# A nanobody against a Nostoc dienelactone hydrolase family protein

Let's begin with the surface our nanobody covers on this dienelactone hydrolase family protein from Nostoc. A helix runs into a proline-bearing loop and then a strand, offering both side chains to pack against and backbone groups for hydrogen bonds. Every structure and outcome here is computed, and nothing is measured.

The target: MASPNSTGKVGSVGFCLGGKLAYFMAIRTDADANVSYYGVDIDKNLGEATKIQKPLILHLGENDEFVSPTAQASIQQGMKDNPLVTIYRYEGVSHGFNRVGSSAYRQEAAELARDRTLAFLKQHLGSGVKV

The starting nanobody: QVQLVESGGGLVQAGGSLRLSCAASESISGLYNMGWFRQAPGPEREFVATIGISSGRAYYRNSVKGRFTISRDNAKNTVYLQMNNMKPEDTAVYYCAARSATGGLLVEFVYYWGQGTQVTVSS

Structure prediction before any mutation:
Amino acid sequence: MASPNSTGKVGSVGFCLGGKLAYFMAIRTDADANVSYYGVDIDKNLGEATKIQKPLILHLGENDEFVSPTAQASIQQGMKDNPLVTIYRYEGVSHGFNRVGSSAYRQEAAELARDRTLAFLKQHLGSGVKV
Amino acid sequence: QVQLVESGGGLVQAGGSLRLSCAASESISGLYNMGWFRQAPGPEREFVATIGISSGRAYYRNSVKGRFTISRDNAKNTVYLQMNNMKPEDTAVYYCAARSATGGLLVEFVYYWGQGTQVTVSS
């Protein structure tokens, strides 16, 4: 289970529908760090946002057709008081910006998001854990 | 720009209590939340407690729940952390922190930090 540098902690990383799952992992499980890439329908499930008890970062694309600017504002408002939640917004990118090979892929945004994800996971899970 | 000044740190015996204060240089009514992070010897600054300025909703690190209480006095632009039943693992530099919006369609947060106050719990 644990690597030499592991504290026995676990994380989640999810994309699109998996990003919604990562949000619920932060609420409903003991997962120690949770990462949501363009998670859909989070804005429709903010009633549980006050229950987030584990670190969560959200990567949101400015032009995401499935996670609208209004949805993103709702997400921010629902999480603004919870210090465990960090939101990163990427200018000019759409849904799926991290998926290599798709027309939505944007290398600069994907690499920045990956760097932020790895730093976040290192902080909360320890340096020996890979995603 | 909001400046945050911590006070109330010091030395306490295990099982004892301390109360930290964080005074803001300006009205806190425009902030989302204020609270406390701490940094023990080692690389990581960890969340301790925050309170929503408008909502009054408090959030706590699991290890301090039931021992620490955060509160706010909006009229004095100050938040407080009452730390009871303190343990040696609570030893750290405690930083006051505040968070606000960036405005418009931006969804990221702006963060403000105090200079830190040392808290030491002897066993």

Numbering runs sequentially along each chain, without an antibody scheme. The binder's CDR1 meets target Q76, K80 and D81, its CDR2 covers the loop around target P83, and its CDR3 reaches along the strand to target R89. We compare each candidate with the parent, the best design so far.

## 1. E108Q/F109L

E108Q/F109L scores above the start and becomes the parent. Binder Q108 gives up glutamate's packing and its hydrogen bond to the backbone of target R89. Binder L109 trades target Q76 for M79, keeps K80 and I87, and pairs its backbone with I87, while binder V110 settles against target Y88. That pairing may outweigh the losses, though we can't credit either swap alone.

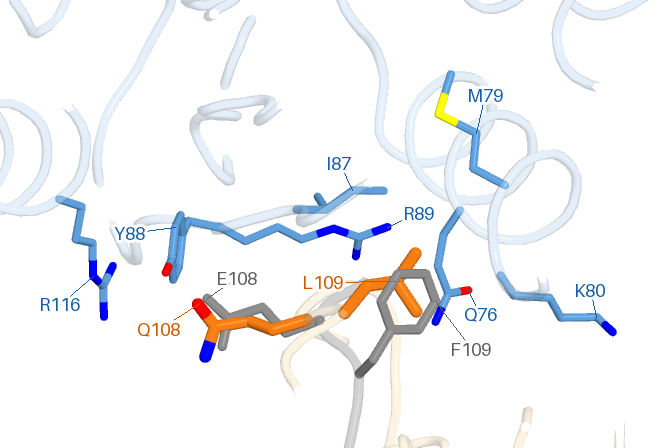
E108Q/F109L, with old side chains gray, new ones orange and target residues blue, including M79, I87 and R89. The close-ups each come from a single predicted structure, whose polar contacts are dashed; the description keeps to bonds found in a majority of the models.

## 2. V110Y

With V110Y, predicted affinity falls. The parent's valine rests on target Y88, and the candidate has no reliable pose. Perhaps tyrosine is too bulky for this arrangement of CDR3.

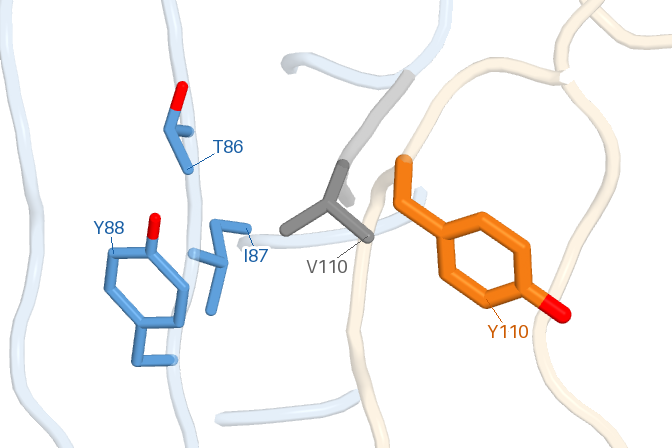
V110Y beside target T86, I87 and Y88.

## 3. Y111H

Y111H comes out far behind in the prediction. Binder Y111 only grazes target P83, yet with histidine the binder's placement becomes uncertain. The contacts don't explain so large a loss.

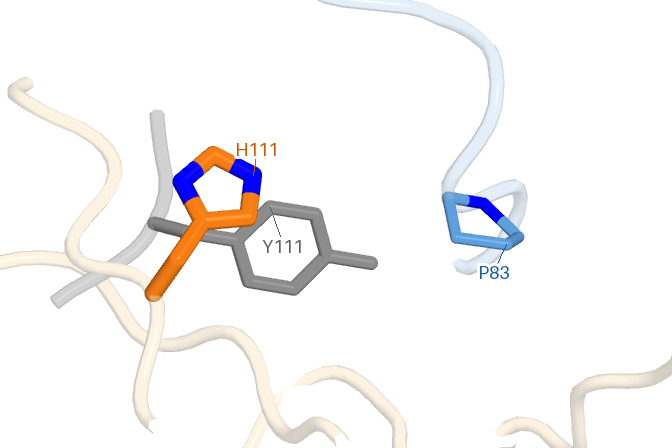
Y111H near target P83.

## 4. Y32F

Y32F is predicted to stabilize the complex greatly, and we carry it forward. Removing this CDR1 hydroxyl costs a hydrogen bond to target Q76, but the ring still lies against target Q76 and K80. Next door, binder N33 gains a hydrogen bond to the backbone of target D81. The hydroxyl's bond may not repay the cost of shedding water.

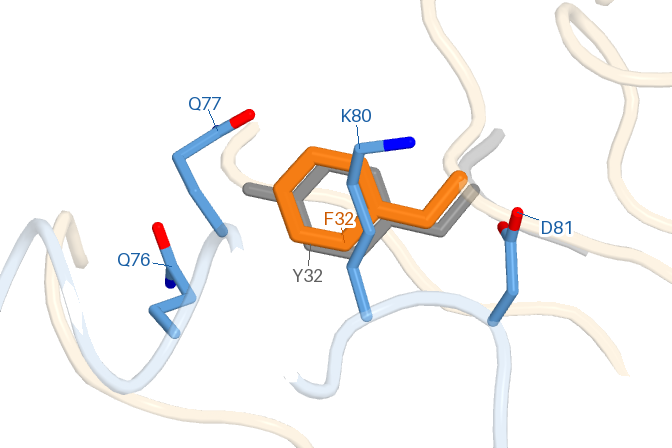
Y32F among target Q76, Q77, K80 and D81.

## 5. L106E/L109P/V110Y

Predicted affinity rises with L106E/L109P/V110Y, our new parent, and the pose shifts. Binder E106 keeps leucine's backbone hydrogen bond to target Q76, and now packs against target R89 and bonds to its backbone. Binder P109, with no amide hydrogen to donate, loses the pairing with target I87 and lies on T86 and Y88. Binder V107 makes that pairing in this pose.

Binder position 110 moves from target Y88 to P83, where an aromatic ring is a natural partner for proline. Notice that V110Y scores below its parent when tried alone, so its effect seems to depend on its neighbors.

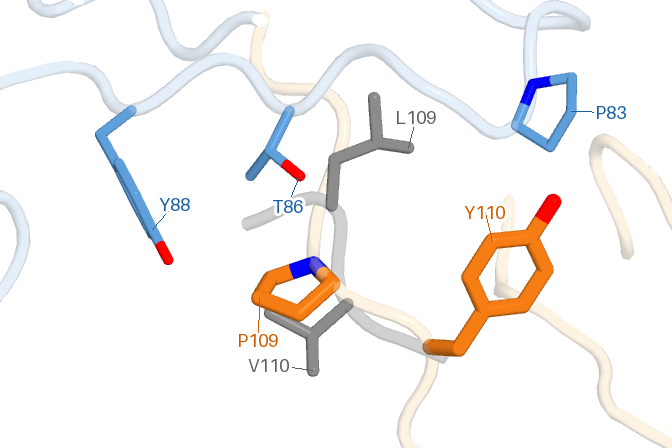
L109P/V110Y with target P83, T86 and Y88, the old binder overlaid on the new pose.

## 6. R99L/Q108Y/P109Q

R99L/Q108Y/P109Q scores far below the parent, and no dependable pose emerges. Leucine's side chain can't reproduce binder R99's hydrogen bond to the backbone of target V85, and glutamine lacks the rigid ring that binder P109 sets against the strand. Any of the three swaps could contribute.

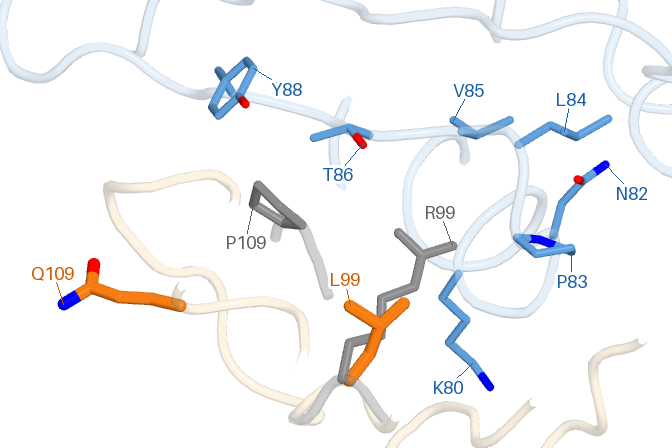
R99L/P109Q overlaid on the parent's pose, near target V85, T86 and Y88.

## 7. E106K/Q108Y

E106K/Q108Y is predicted to destabilize the complex severely, leaving the new contacts uncertain. Lysine puts a positive charge where binder E106 meets target R89, so repulsion is plausible. But tyrosine also adds bulk where binder Q108 just brushes target T86 and I87.

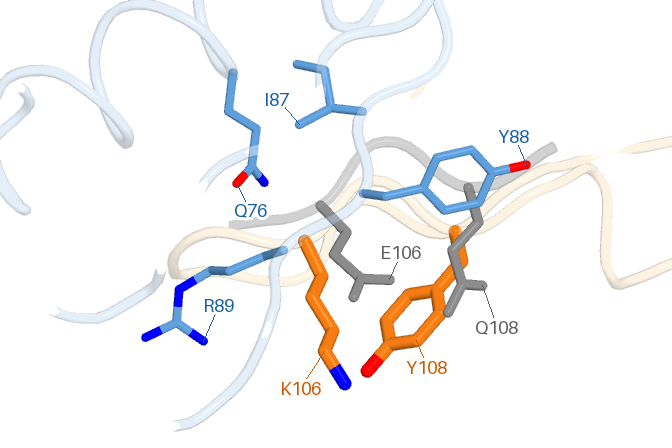
E106K/Q108Y alongside target Q76, I87, Y88 and R89.

## 8. V107K

With V107K alone, predicted affinity falls steeply. The parent's valine nestles among target Q76, K80 and I87 while pairing its backbone with I87. The candidate can't be placed with confidence, which suggests that a long, charged side chain fits this niche poorly.

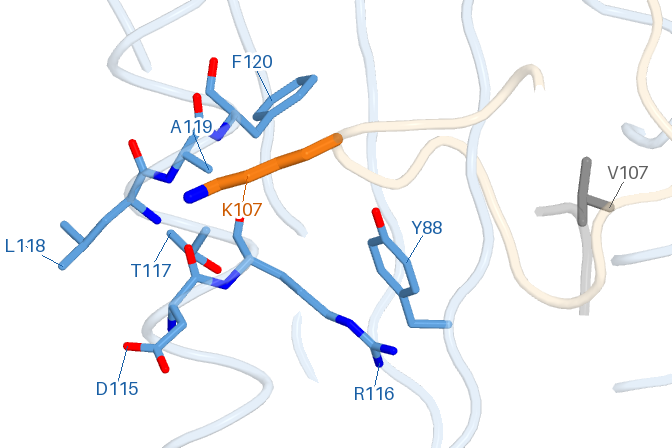
V107K overlaid on the parent's pose, with target Y88 and D115 through F120.

## 9. Y59R/R99N/V107F

The prediction puts Y59R/R99N/V107F far behind, without a settled pose. Three contact points change together: binder Y59 on target D81, N82 and P83, binder R99 at target V85, and binder V107 in its niche. Asparagine may be too short or phenylalanine too large, but we can't separate the causes.

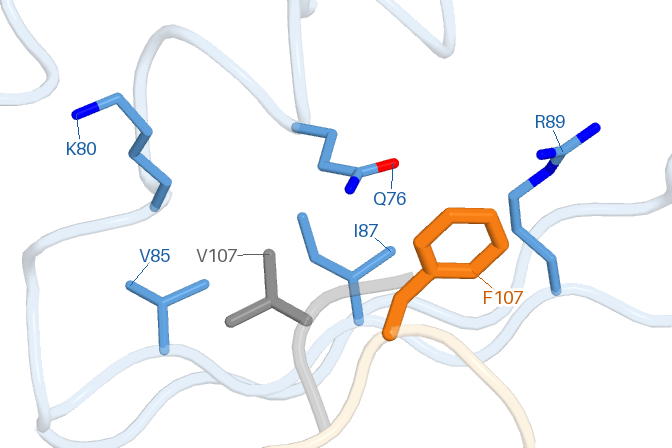
V107F amid target Q76, K80, V85, I87 and R89.

## 10. R57G

R57G scores below the parent. Binder R57 leans on target T50, whereas glycine makes no lasting contact. Binder N33 and S55 also lose hydrogen bonds to target K80 and D81, respectively. New contacts from binder F32, V107 and Y110 apparently don't compensate.

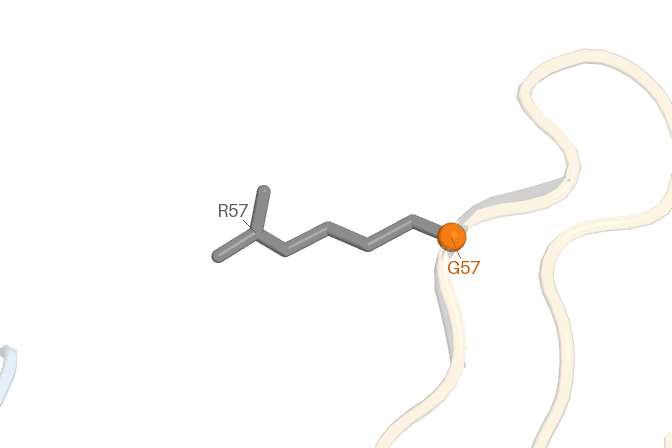
R57G, with the old binder overlaid on the new pose and no target residue near enough to draw.

## 11. V107N/Q108E

For V107N/Q108E, predicted affinity falls sharply, and the pose is unresolved. Asparagine brings a polar amide to valine's place against target I87, while glutamate adds charge near the strand. Lost nonpolar packing is a reasonable guess, though neither swap is isolated.

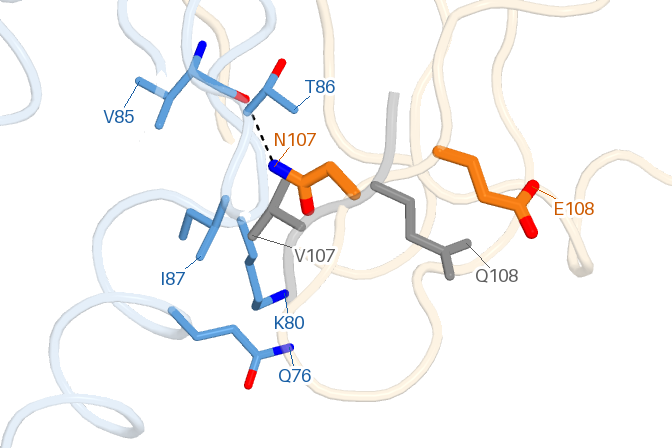
V107N/Q108E with target Q76, K80, T86 and I87.

## 12. F32Y

F32Y comes out behind in the prediction. The ring stays on target K80 and the hydroxyl bonds to target Q76 again, but binder E106 loses its backbone bond to that same glutamine. The two may compete for it. In both backgrounds, then, the predictions prefer phenylalanine.

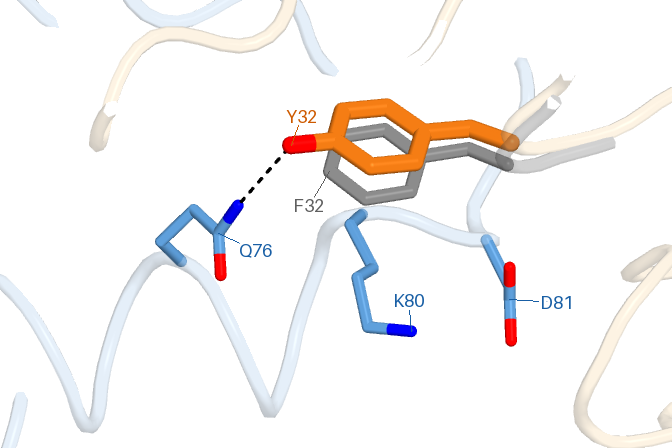
F32Y next to target Q76, K80 and D81.

## 13. R99S/P109D

We expect R99S/P109D to destabilize the complex strongly, and the computed pose is unreliable. Serine probably can't span binder R99's reach to target V85. Aspartate, meanwhile, puts a charge where binder P109 lies against target T86 and Y88. Either could matter.

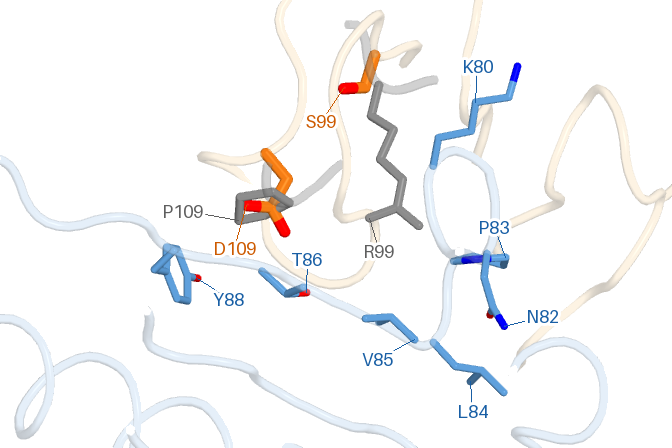
R99S/P109D with target residues including V85, T86 and Y88.

## 14. Y59D/E106D

Y59D/E106D scores far below the parent, with no trustworthy placement. Binder position 59 exchanges its ring for an acid that might repel target D81. Binder position 106 keeps its charge but shortens, possibly weakening its packing on target R89.

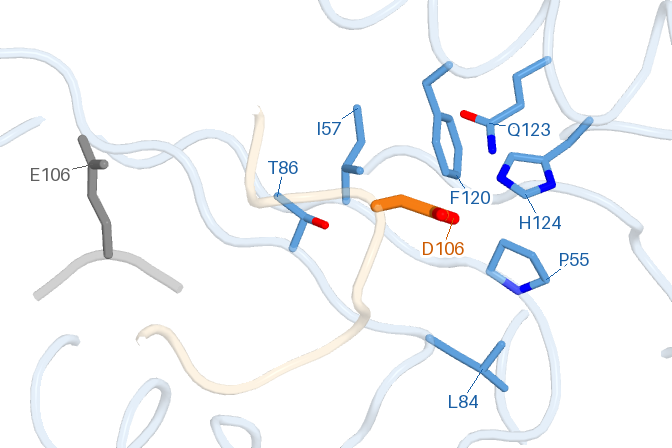
E106D overlaid on the parent's pose, with target residues including L84, T86, F120 and H124.

## 15. Y59K/R99S

Y59K/R99S also lands far behind in the prediction, its contacts undefined. It removes both the ring covering target P83 and the arginine reaching target V85. Neither charge fares well at binder position 59, although always in company with other swaps.

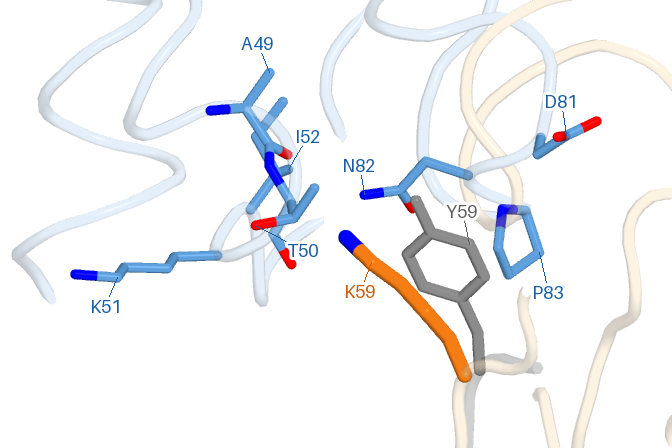
Y59K overlaid on the parent's pose, near target T50, D81, N82 and P83.

## 16. V107T/Y111F

V107T/Y111F brings a large fall in predicted affinity and no clear pose. Threonine keeps valine's shape but introduces a hydroxyl at the contact with target I87. Binder Y111 has no stable target contact, yet both candidates that alter it fare poorly, so it may support CDR3's shape.

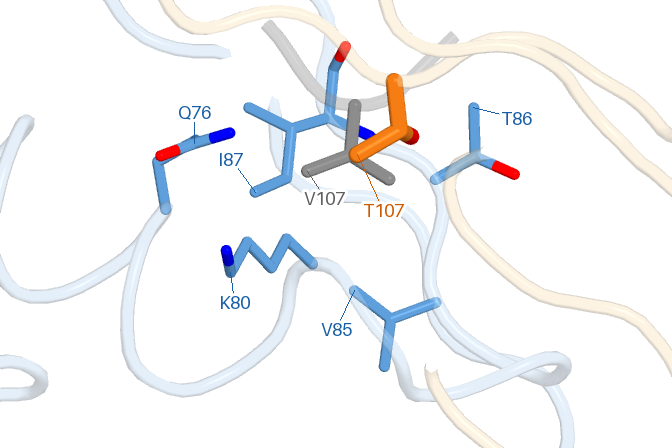
V107T among target Q76, K80, V85, T86 and I87.

## What this target wants

Candidate 5 is the best overall and comes out far ahead of the start in the prediction. Relative to the start, it carries Y32F/L106E/E108Q/F109P/V110Y.

Its sequence: QVQLVESGGGLVQAGGSLRLSCAASESISGLFNMGWFRQAPGPEREFVATIGISSGRAYYRNSVKGRFTISRDNAKNTVYLQMNNMKPEDTAVYYCAARSATGGLEVQPYYYWGQGTQVTVSS

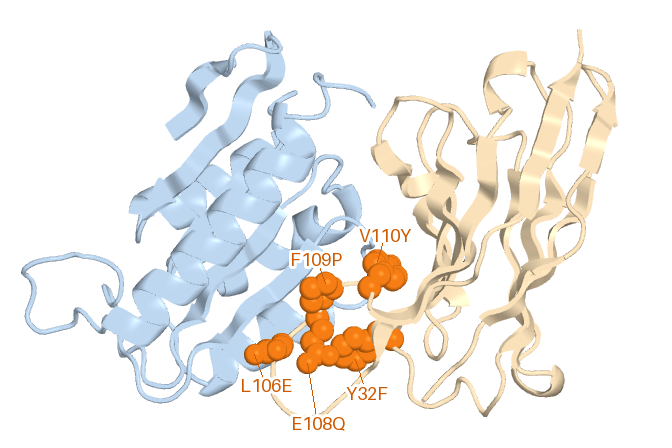
The final complex, with the target pale blue, the binder pale orange and side chains that differ from the start as orange spheres.

Along the target's helix and strand, the predictions favor a compact, nonpolar valine at binder 107, its backbone paired with target I87, and phenylalanine over tyrosine at binder 32. They favor binder E106, P109 and Y110 as a set, against target R89, Y88 and P83, respectively.

Around the target's loop, they favor keeping an aromatic ring at binder 59 and long arginines at binder 57 and 99, though the evidence for 59 and 99 comes only from combined swaps. They argue against lysine at binder 107, and less directly against polar or bulky residues there. And they caution against replacing binder Y111 just because it hardly meets the target.